Biochemist: A leucine near the end of a helix marks the site on our target, a universal stress protein from Companilactobacillus.

The target reads: MLKNILVAIDGSQNSNRAFNQALKLAQTQKANLYLVRVVEDYYLNEDDGILQMENYSDNPEVIKARDDLNNKSLMTVFPIRDTFLRIGDPKKIIATYLVRGLKIDLLVVGRFGKDFINRKKIGSNANFFKQNAPCKVRIIE

The starting minibinder, 82 residues long, reads: MKKEKIKLSRKDYDEGVKIIRELPIRIYDVSVRIKELRERLEKGENSEEIIEEIEELEPILAILLAILSYIYGNFEFVVDNN

Here is the predicted structure of the unmutated complex.
Amino acid sequence: MLKNILVAIDGSQNSNRAFNQALKLAQTQKANLYLVRVVEDYYLNEDDGILQMENYSDNPEVIKARDDLNNKSLMTVFPIRDTFLRIGDPKKIIATYLVRGLKIDLLVVGRFGKDFINRKKIGSNANFFKQNAPCKVRIIE
Amino acid sequence: MKKEKIKLSRKDYDEGVKIIRELPIRIYDVSVRIKELRERLEKGENSEEIIEEIEELEPILAILLAILSYIYGNFEFVVDNN
Repeated sequence: MLKNILVAIDGSQNSNRAFNQALKLAQTQKANLYLVRVVEDYYLNEDDGILQMENYSDNPEVIKARDDLNNKSLMTVFPIRDTFLRIGDPKKIIATYLVRGLKIDLLVVGRFGKDFINRKKIGSNANFFKQNAPCKVRIIE
Repeated sequence: MKKEKIKLSRKDYDEGVKIIRELPIRIYDVSVRIKELRERLEKGENSEEIIEEIEELEPILAILLAILSYIYGNFEFVVDNN
């Protein structure tokens, strides 16, 4: 029985499909649903990035990411337990911190990342999660 | 009946989403708590505290459901990009 579902969104169509499928599954299983959006920045220390989110409020990518989270939060009356907007390395933030900290049973991700034009195969983050996350991973086409 | 669009500044929209997001969470949590307490009464765990908590939570749930239904049924909130 699934208890905690985390979906990673990045603004792409397949991450939108990932959200919709995660929402249906959470409703059916009566699971807790969590959303995460990571604005990728591999130069920023992840701990500082969590503490410094207010300093990035004018950044266009952060504004867009917040709007995506807000819009998804308003699309349903099913409770979205919490949302996480982060800056940093999505592999570490999601697989190392959030999946463990929230005791996630299922991580739902889209097959392609934001730069799908240059990729014909599964995205590098999705492949990393499938191989390395300490929970089940569902990759959404 | 068509929903009314409420145009908000970015600041007011972001703050509003935080508030609105709490309603489904609170409704679900209160619903689950009442169900748990009623199941404990059915199993014979009869305590004054259980009954008091149910009587406190039931009107709260009714009010929260009414508020959520009104907001989601009548309004759409959008950012005013001016």

Structural biologist: Every structure and binding effect here is computed, not measured. The starting binder has no reliable placement on the target, so its contacts are unknown.

Biochemist: Each round changes the incumbent, the best binder so far. Does Y13->D, in its first helix, weaken or strengthen the grip?

Structural biologist: Weakens it, by prediction. The binder still has no dependable placement, so contacts cannot explain why. Y13 stays.

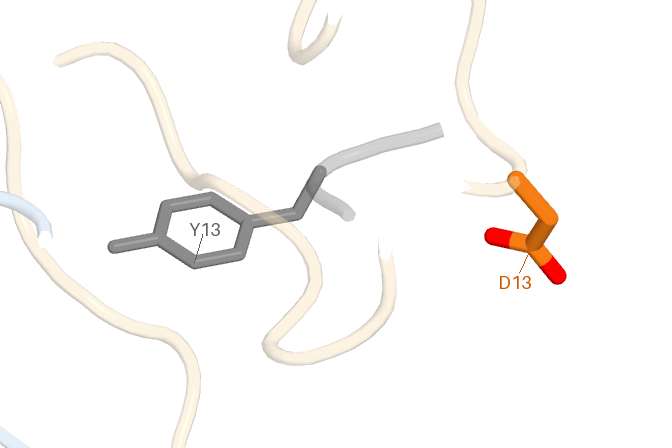
Y13->D, with the old side chain gray and the new orange; target residues, blue in close-ups, are too distant to appear here. Each close-up shows one of several predicted models, with close polar atoms joined by dashes; some don't hold up in repeat predictions, and the text doesn't count them.

Biochemist: Would you expect V17->L, a turn further along, to loosen the hold?

Structural biologist: Yes, the modelled hold loosens, and we keep valine. Leucine's extra bulk may fit poorly, but there is no trustworthy complex to check.

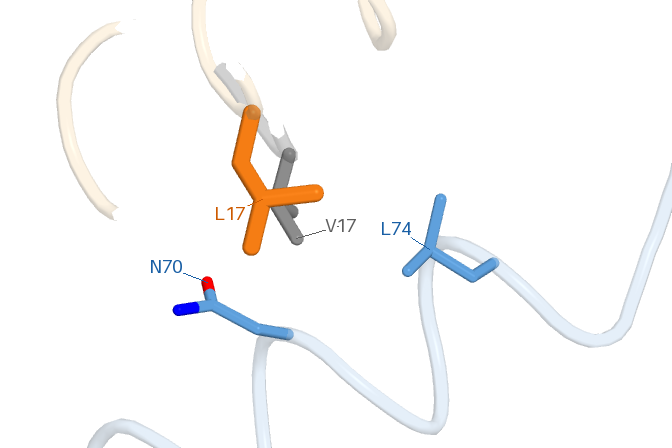
V17->L beside target N70 and L74.

Biochemist: Is Y28->L, in the same helix, neutral for binding?

Structural biologist: No, it's predicted to be detrimental and is dropped. The position may prefer an aromatic ring, though the binder's placement remains uncertain.

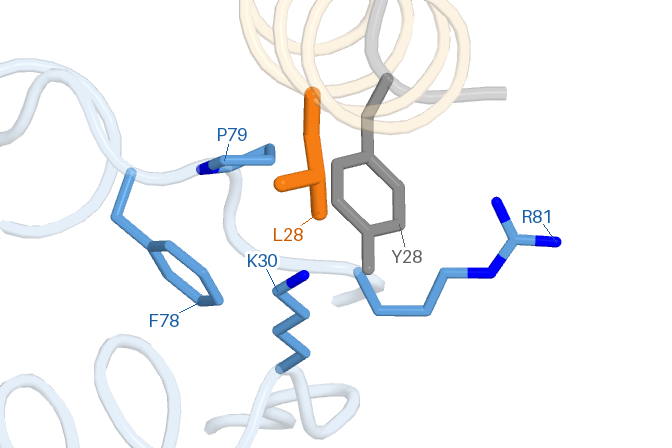
Y28->L with target K30, F78, P79 and R81.

Biochemist: Could Y28->W, with N82->L at the tip of the binder's tail, boost binding?

Structural biologist: Yes, predicted binding improves, and this becomes the incumbent. The binder now has a definite placement, with W28 against target K30, F78 and P79, while L82 makes no lasting contact. A broad ring plausibly suits that phenylalanine and proline surface, but neither change can take the credit alone.

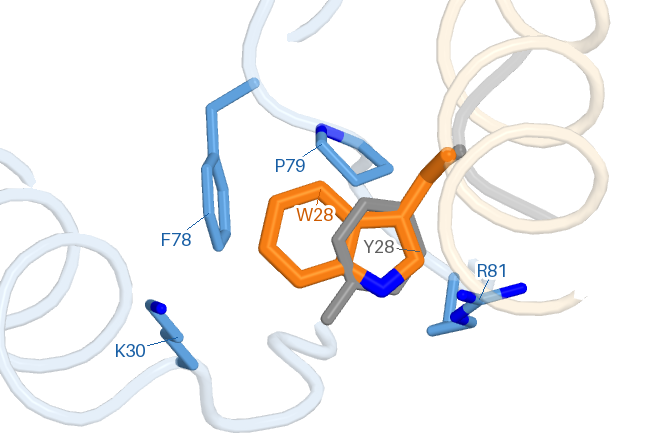
Y28->W with target K30, F78, P79 and R81.

Biochemist: Binder D29, in the first helix, forms a salt bridge with target R81. D29->P would impair recognition. True?

Structural biologist: True, computed recognition suffers badly, so D29 stays. The binder no longer settles into place. Besides removing the charge, proline lacks the backbone NH that a helix needs, and probably distorts this one.

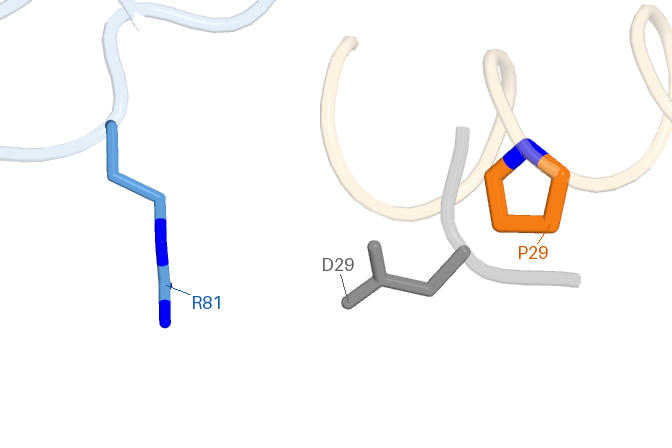
D29->P beside target R81.

Biochemist: That helix already has a proline, P24, resting on target V77 and P79. Does P24->K strengthen or weaken the complex?

Structural biologist: Strengthens it in the model, and the change is kept. K24 touches target P79 and hydrogen bonds to the backbone of S73, L74 and T76. A target helix ends there, and its free carbonyls should welcome a positive amine. Removing proline may also steady the binder's helix. Nearby, binder Y72 shifts its hydrogen bond from the backbone of target T76 to that of L74.

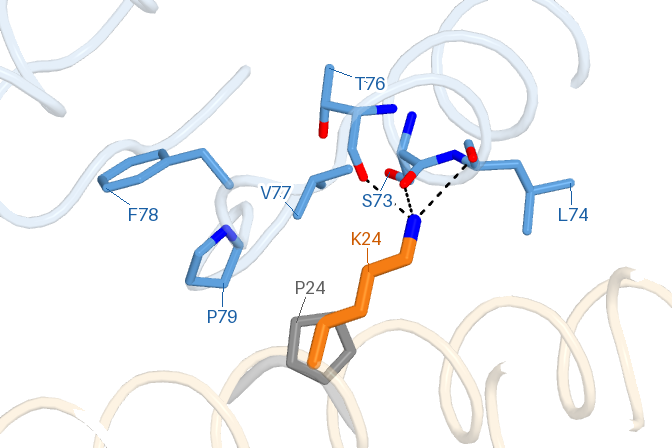
P24->K with target S73, L74, T76, V77 and P79.

Biochemist: Early in the helix, binder R10 pairs with target D67. Does R10->W weaken or strengthen the grip?

Structural biologist: It sharply weakens the predicted grip and is discarded. Tryptophan lies against target I63 and R66, with the salt bridge gone. A bulky ring seems a poor match for this largely charged patch.

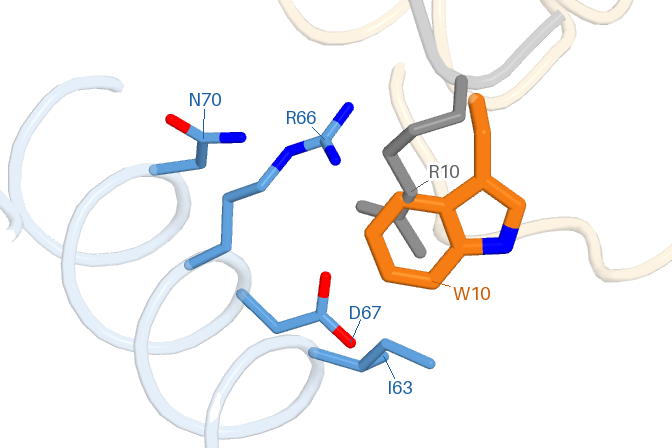
R10->W among target I63, R66, D67 and N70.

Biochemist: Binder Y13 touches target N70, and binder V17 touches N70 and L74. Would you expect Y13->N with V17->Y to loosen the hold?

Structural biologist: Yes, the computed hold is far looser, so the incumbent stands. No convincing complex remains. Tyrosine may be too large for valine's space, although the two effects cannot be separated.

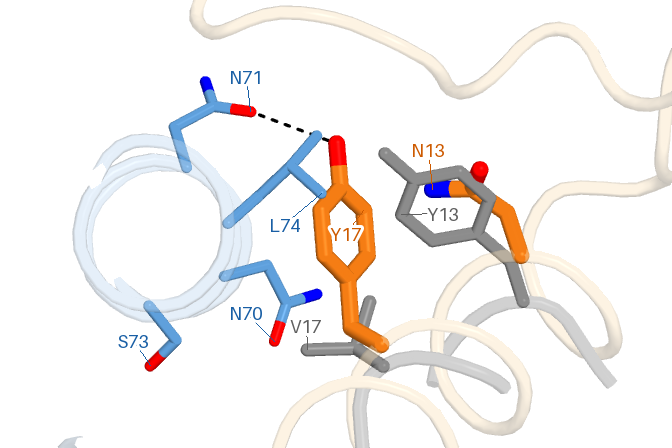
V17->Y and Y13->N with target N70, N71, S73 and L74.

Biochemist: Along that helix, Y13 meets target N70, I20 meets L74, and I25 meets P79 and R81. Are Y13->S, I20->V and I25->M together neutral?

Structural biologist: Yes, about neutral by prediction, and none is adopted. S13 loses its contact, V20 and M25 keep the same partners, and the binder's tail gains contacts with target N70, N71 and L74. Similar hydrophobic side chains appear acceptable at 20 and 25, and the ring at 13 looks dispensable in this combination.

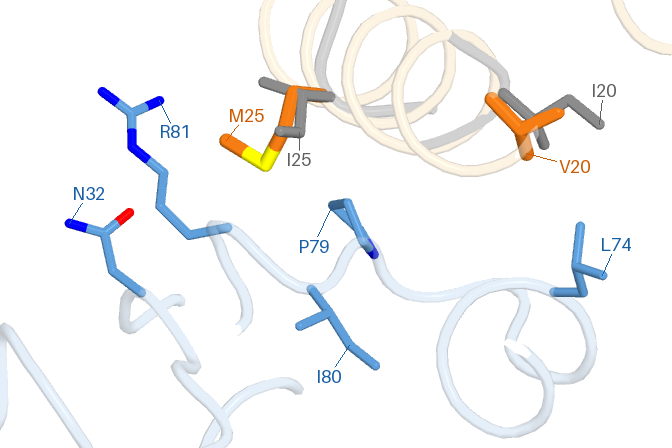
I25->M and I20->V with target L74, P79, I80 and R81.

Biochemist: Could V17->T boost binding where the valine sits against target N70 and L74?

Structural biologist: No, expected binding falls steeply, and valine stays. Threonine touches the same residues, so the contacts alone don't explain it. It has nearly valine's shape, but partly burying its hydroxyl against leucine may be costly.

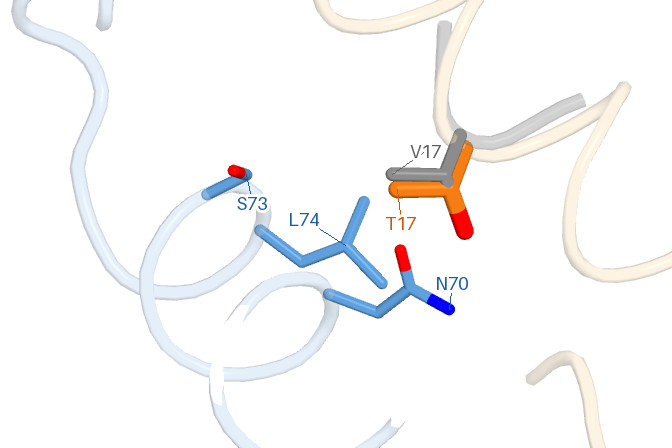
V17->T beside target N70, S73 and L74.

Biochemist: Binder R10 and D29 form salt bridges with target D67 and R81, while W28 covers F78 and P79. Combining R10->H, W28->Y and D29->F would impair recognition. True?

Structural biologist: Not true; predicted recognition stays roughly steady, and the incumbent remains. H10 and F29 make no stable contacts, while Y28 keeps the ring's partners. Binder F77 and L82 gain packing against target L74 and M75, perhaps compensating. So the earlier setbacks at 10 and 29 may owe more to tryptophan and proline themselves than to lost salt bridges.

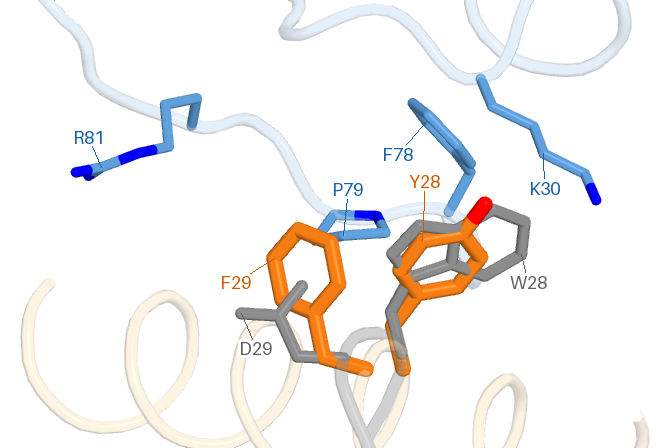
W28->Y and D29->F with target K30, F78, P79 and R81.

Biochemist: Binder K24 bonds to the backbone of target S73, L74 and T76 and touches P79. Does K24->R strengthen or weaken the complex?

Structural biologist: Weakens it greatly in the model, so lysine stays. Arginine bonds to the backbone of target T76 and V77, giving up S73 and L74. The charge is unchanged, but the longer side chain with its flat tip apparently fits the helix end less well.

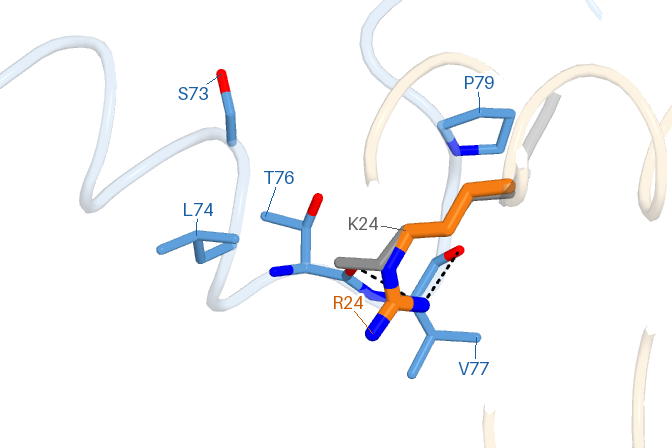
K24->R with target S73, L74, T76, V77 and P79.

Biochemist: Mid-helix, binder R21 leans on target I80, hydrogen bonds to the R81 backbone and pairs with D82. Does R21->L weaken or strengthen the grip?

Structural biologist: The predicted grip is much weaker, and R21 is retained. The binder loses its defined position, probably because leucine supplies neither the hydrogen bond nor the charge.

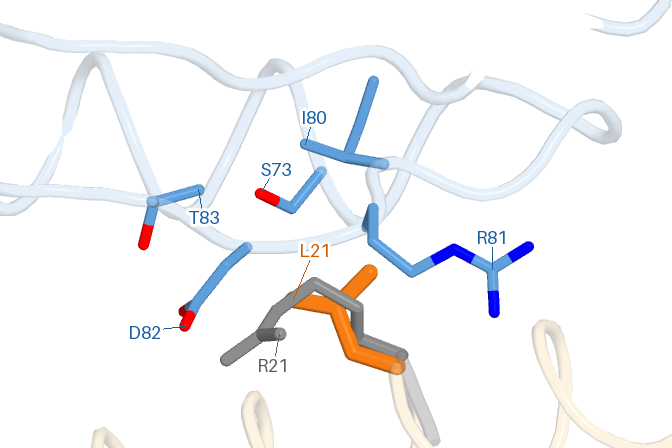
R21->L near target I80, R81 and D82.

Biochemist: Further along the helix, binder K35 sits close to target K30. Would you expect K35->E to loosen the hold?

Structural biologist: No, the modelled hold tightens, giving a new incumbent. E35 forms a salt bridge with K30, so the gain likely comes from turning repulsion into attraction.

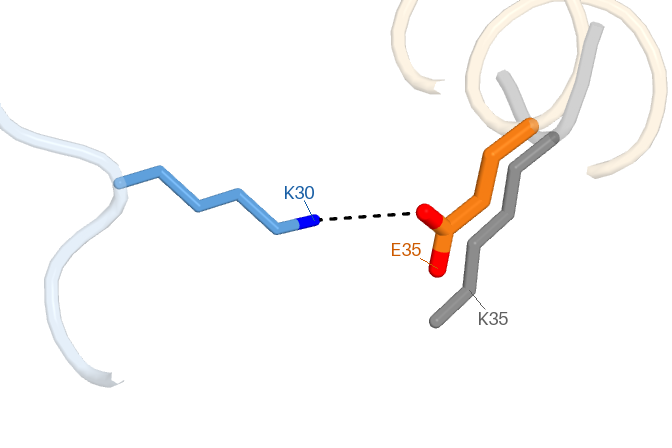
K35->E beside target K30.

Biochemist: Binder R21 engages target I80 through D82, K24 holds the helix end, and I25 meets P79 and R81. Are R21->Y, K24->Q and I25->V together neutral?

Structural biologist: No, they're predicted to be highly detrimental and are rejected. The binder has no clear docking position. Losing both positive side chains and their bonding pattern is a plausible cause, though each change's share is unknown.

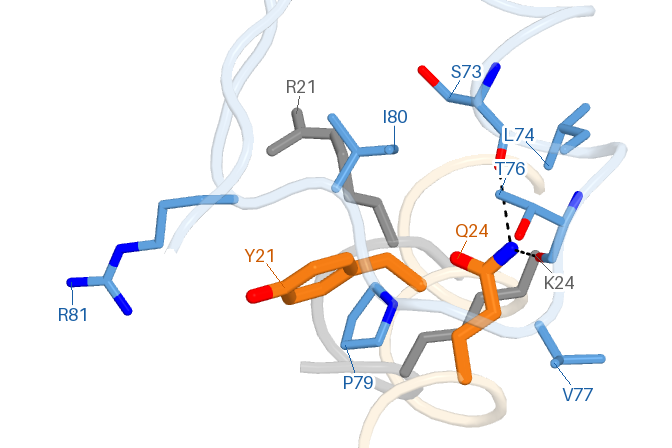
K24->Q and R21->Y with target S73, L74, T76, I80 and R81.

Biochemist: Binder W28 contacts target K30, F78 and P79, while V32 in the helix and N81 in the tail have no regular partners. Could W28->Y, V32->I and N81->K boost binding?

Structural biologist: Yes, computed binding improves, and all three are kept. Y28 rests on target F78 and P79, I32 just grazes K30, and K81 finds no steady partner. In the tail, F77 gains contact with target L74, and V79 with L74 and M75. Meanwhile binder Y13 leaves target N70, K24 leaves P79, and D14 loses its salt bridge to R66. Better tail packing may outweigh those losses, but no single change can be credited.

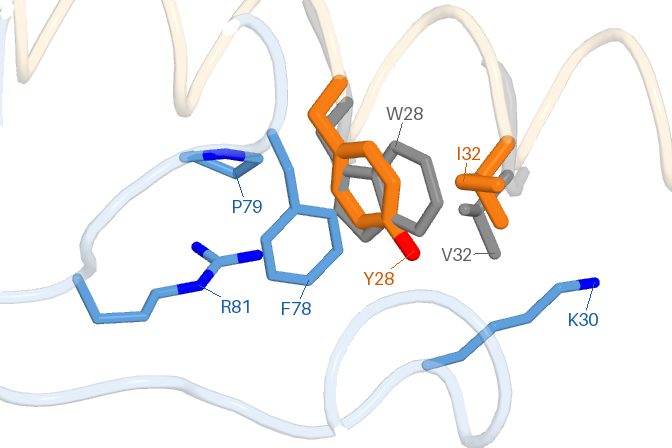
W28->Y and V32->I with target K30, F78, P79 and R81.

Biochemist: Which design comes out best overall?

Structural biologist: That incumbent, carrying P24->K, V32->I, K35->E, N81->K and N82->L, with tyrosine back at 28. It is predicted to bind far better than the start, through a confidently modelled interface.

Its sequence is: MKKEKIKLSRKDYDEGVKIIRELKIRIYDVSIRIEELRERLEKGENSEEIIEEIEELEPILAILLAILSYIYGNFEFVVDKL

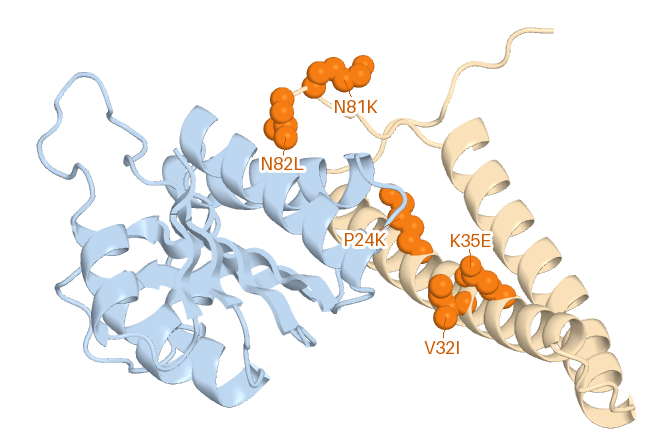
The final complex, target pale blue and binder pale orange, with side chains that differ from the start as orange spheres.

Biochemist: What does this target want from a binder?

Structural biologist: The predictions favor a helix with lysine at 24 for the backbone of target S73, L74 and T76, and arginine at 21 for I80 through D82. Around these they favor a small nonpolar valine at 17, hydrophobic side chains at 20 and 25 against target L74 and P79, an aromatic ring at 28 over F78 and P79, and an acid at 35 facing K30. In the tail, binder F77, V79 and L82 cover the hydrophobic patch of target L74, M75 and F19. The salt bridges from binder R10 and D29 look more negotiable.

They disfavor proline in the binding helix, tryptophan at 10, aspartate at 13, bulk or polarity at 17, leucine at 28 and a positive charge at 35. Every tested replacement of R21 or K24 fares badly in the models, even arginine for lysine.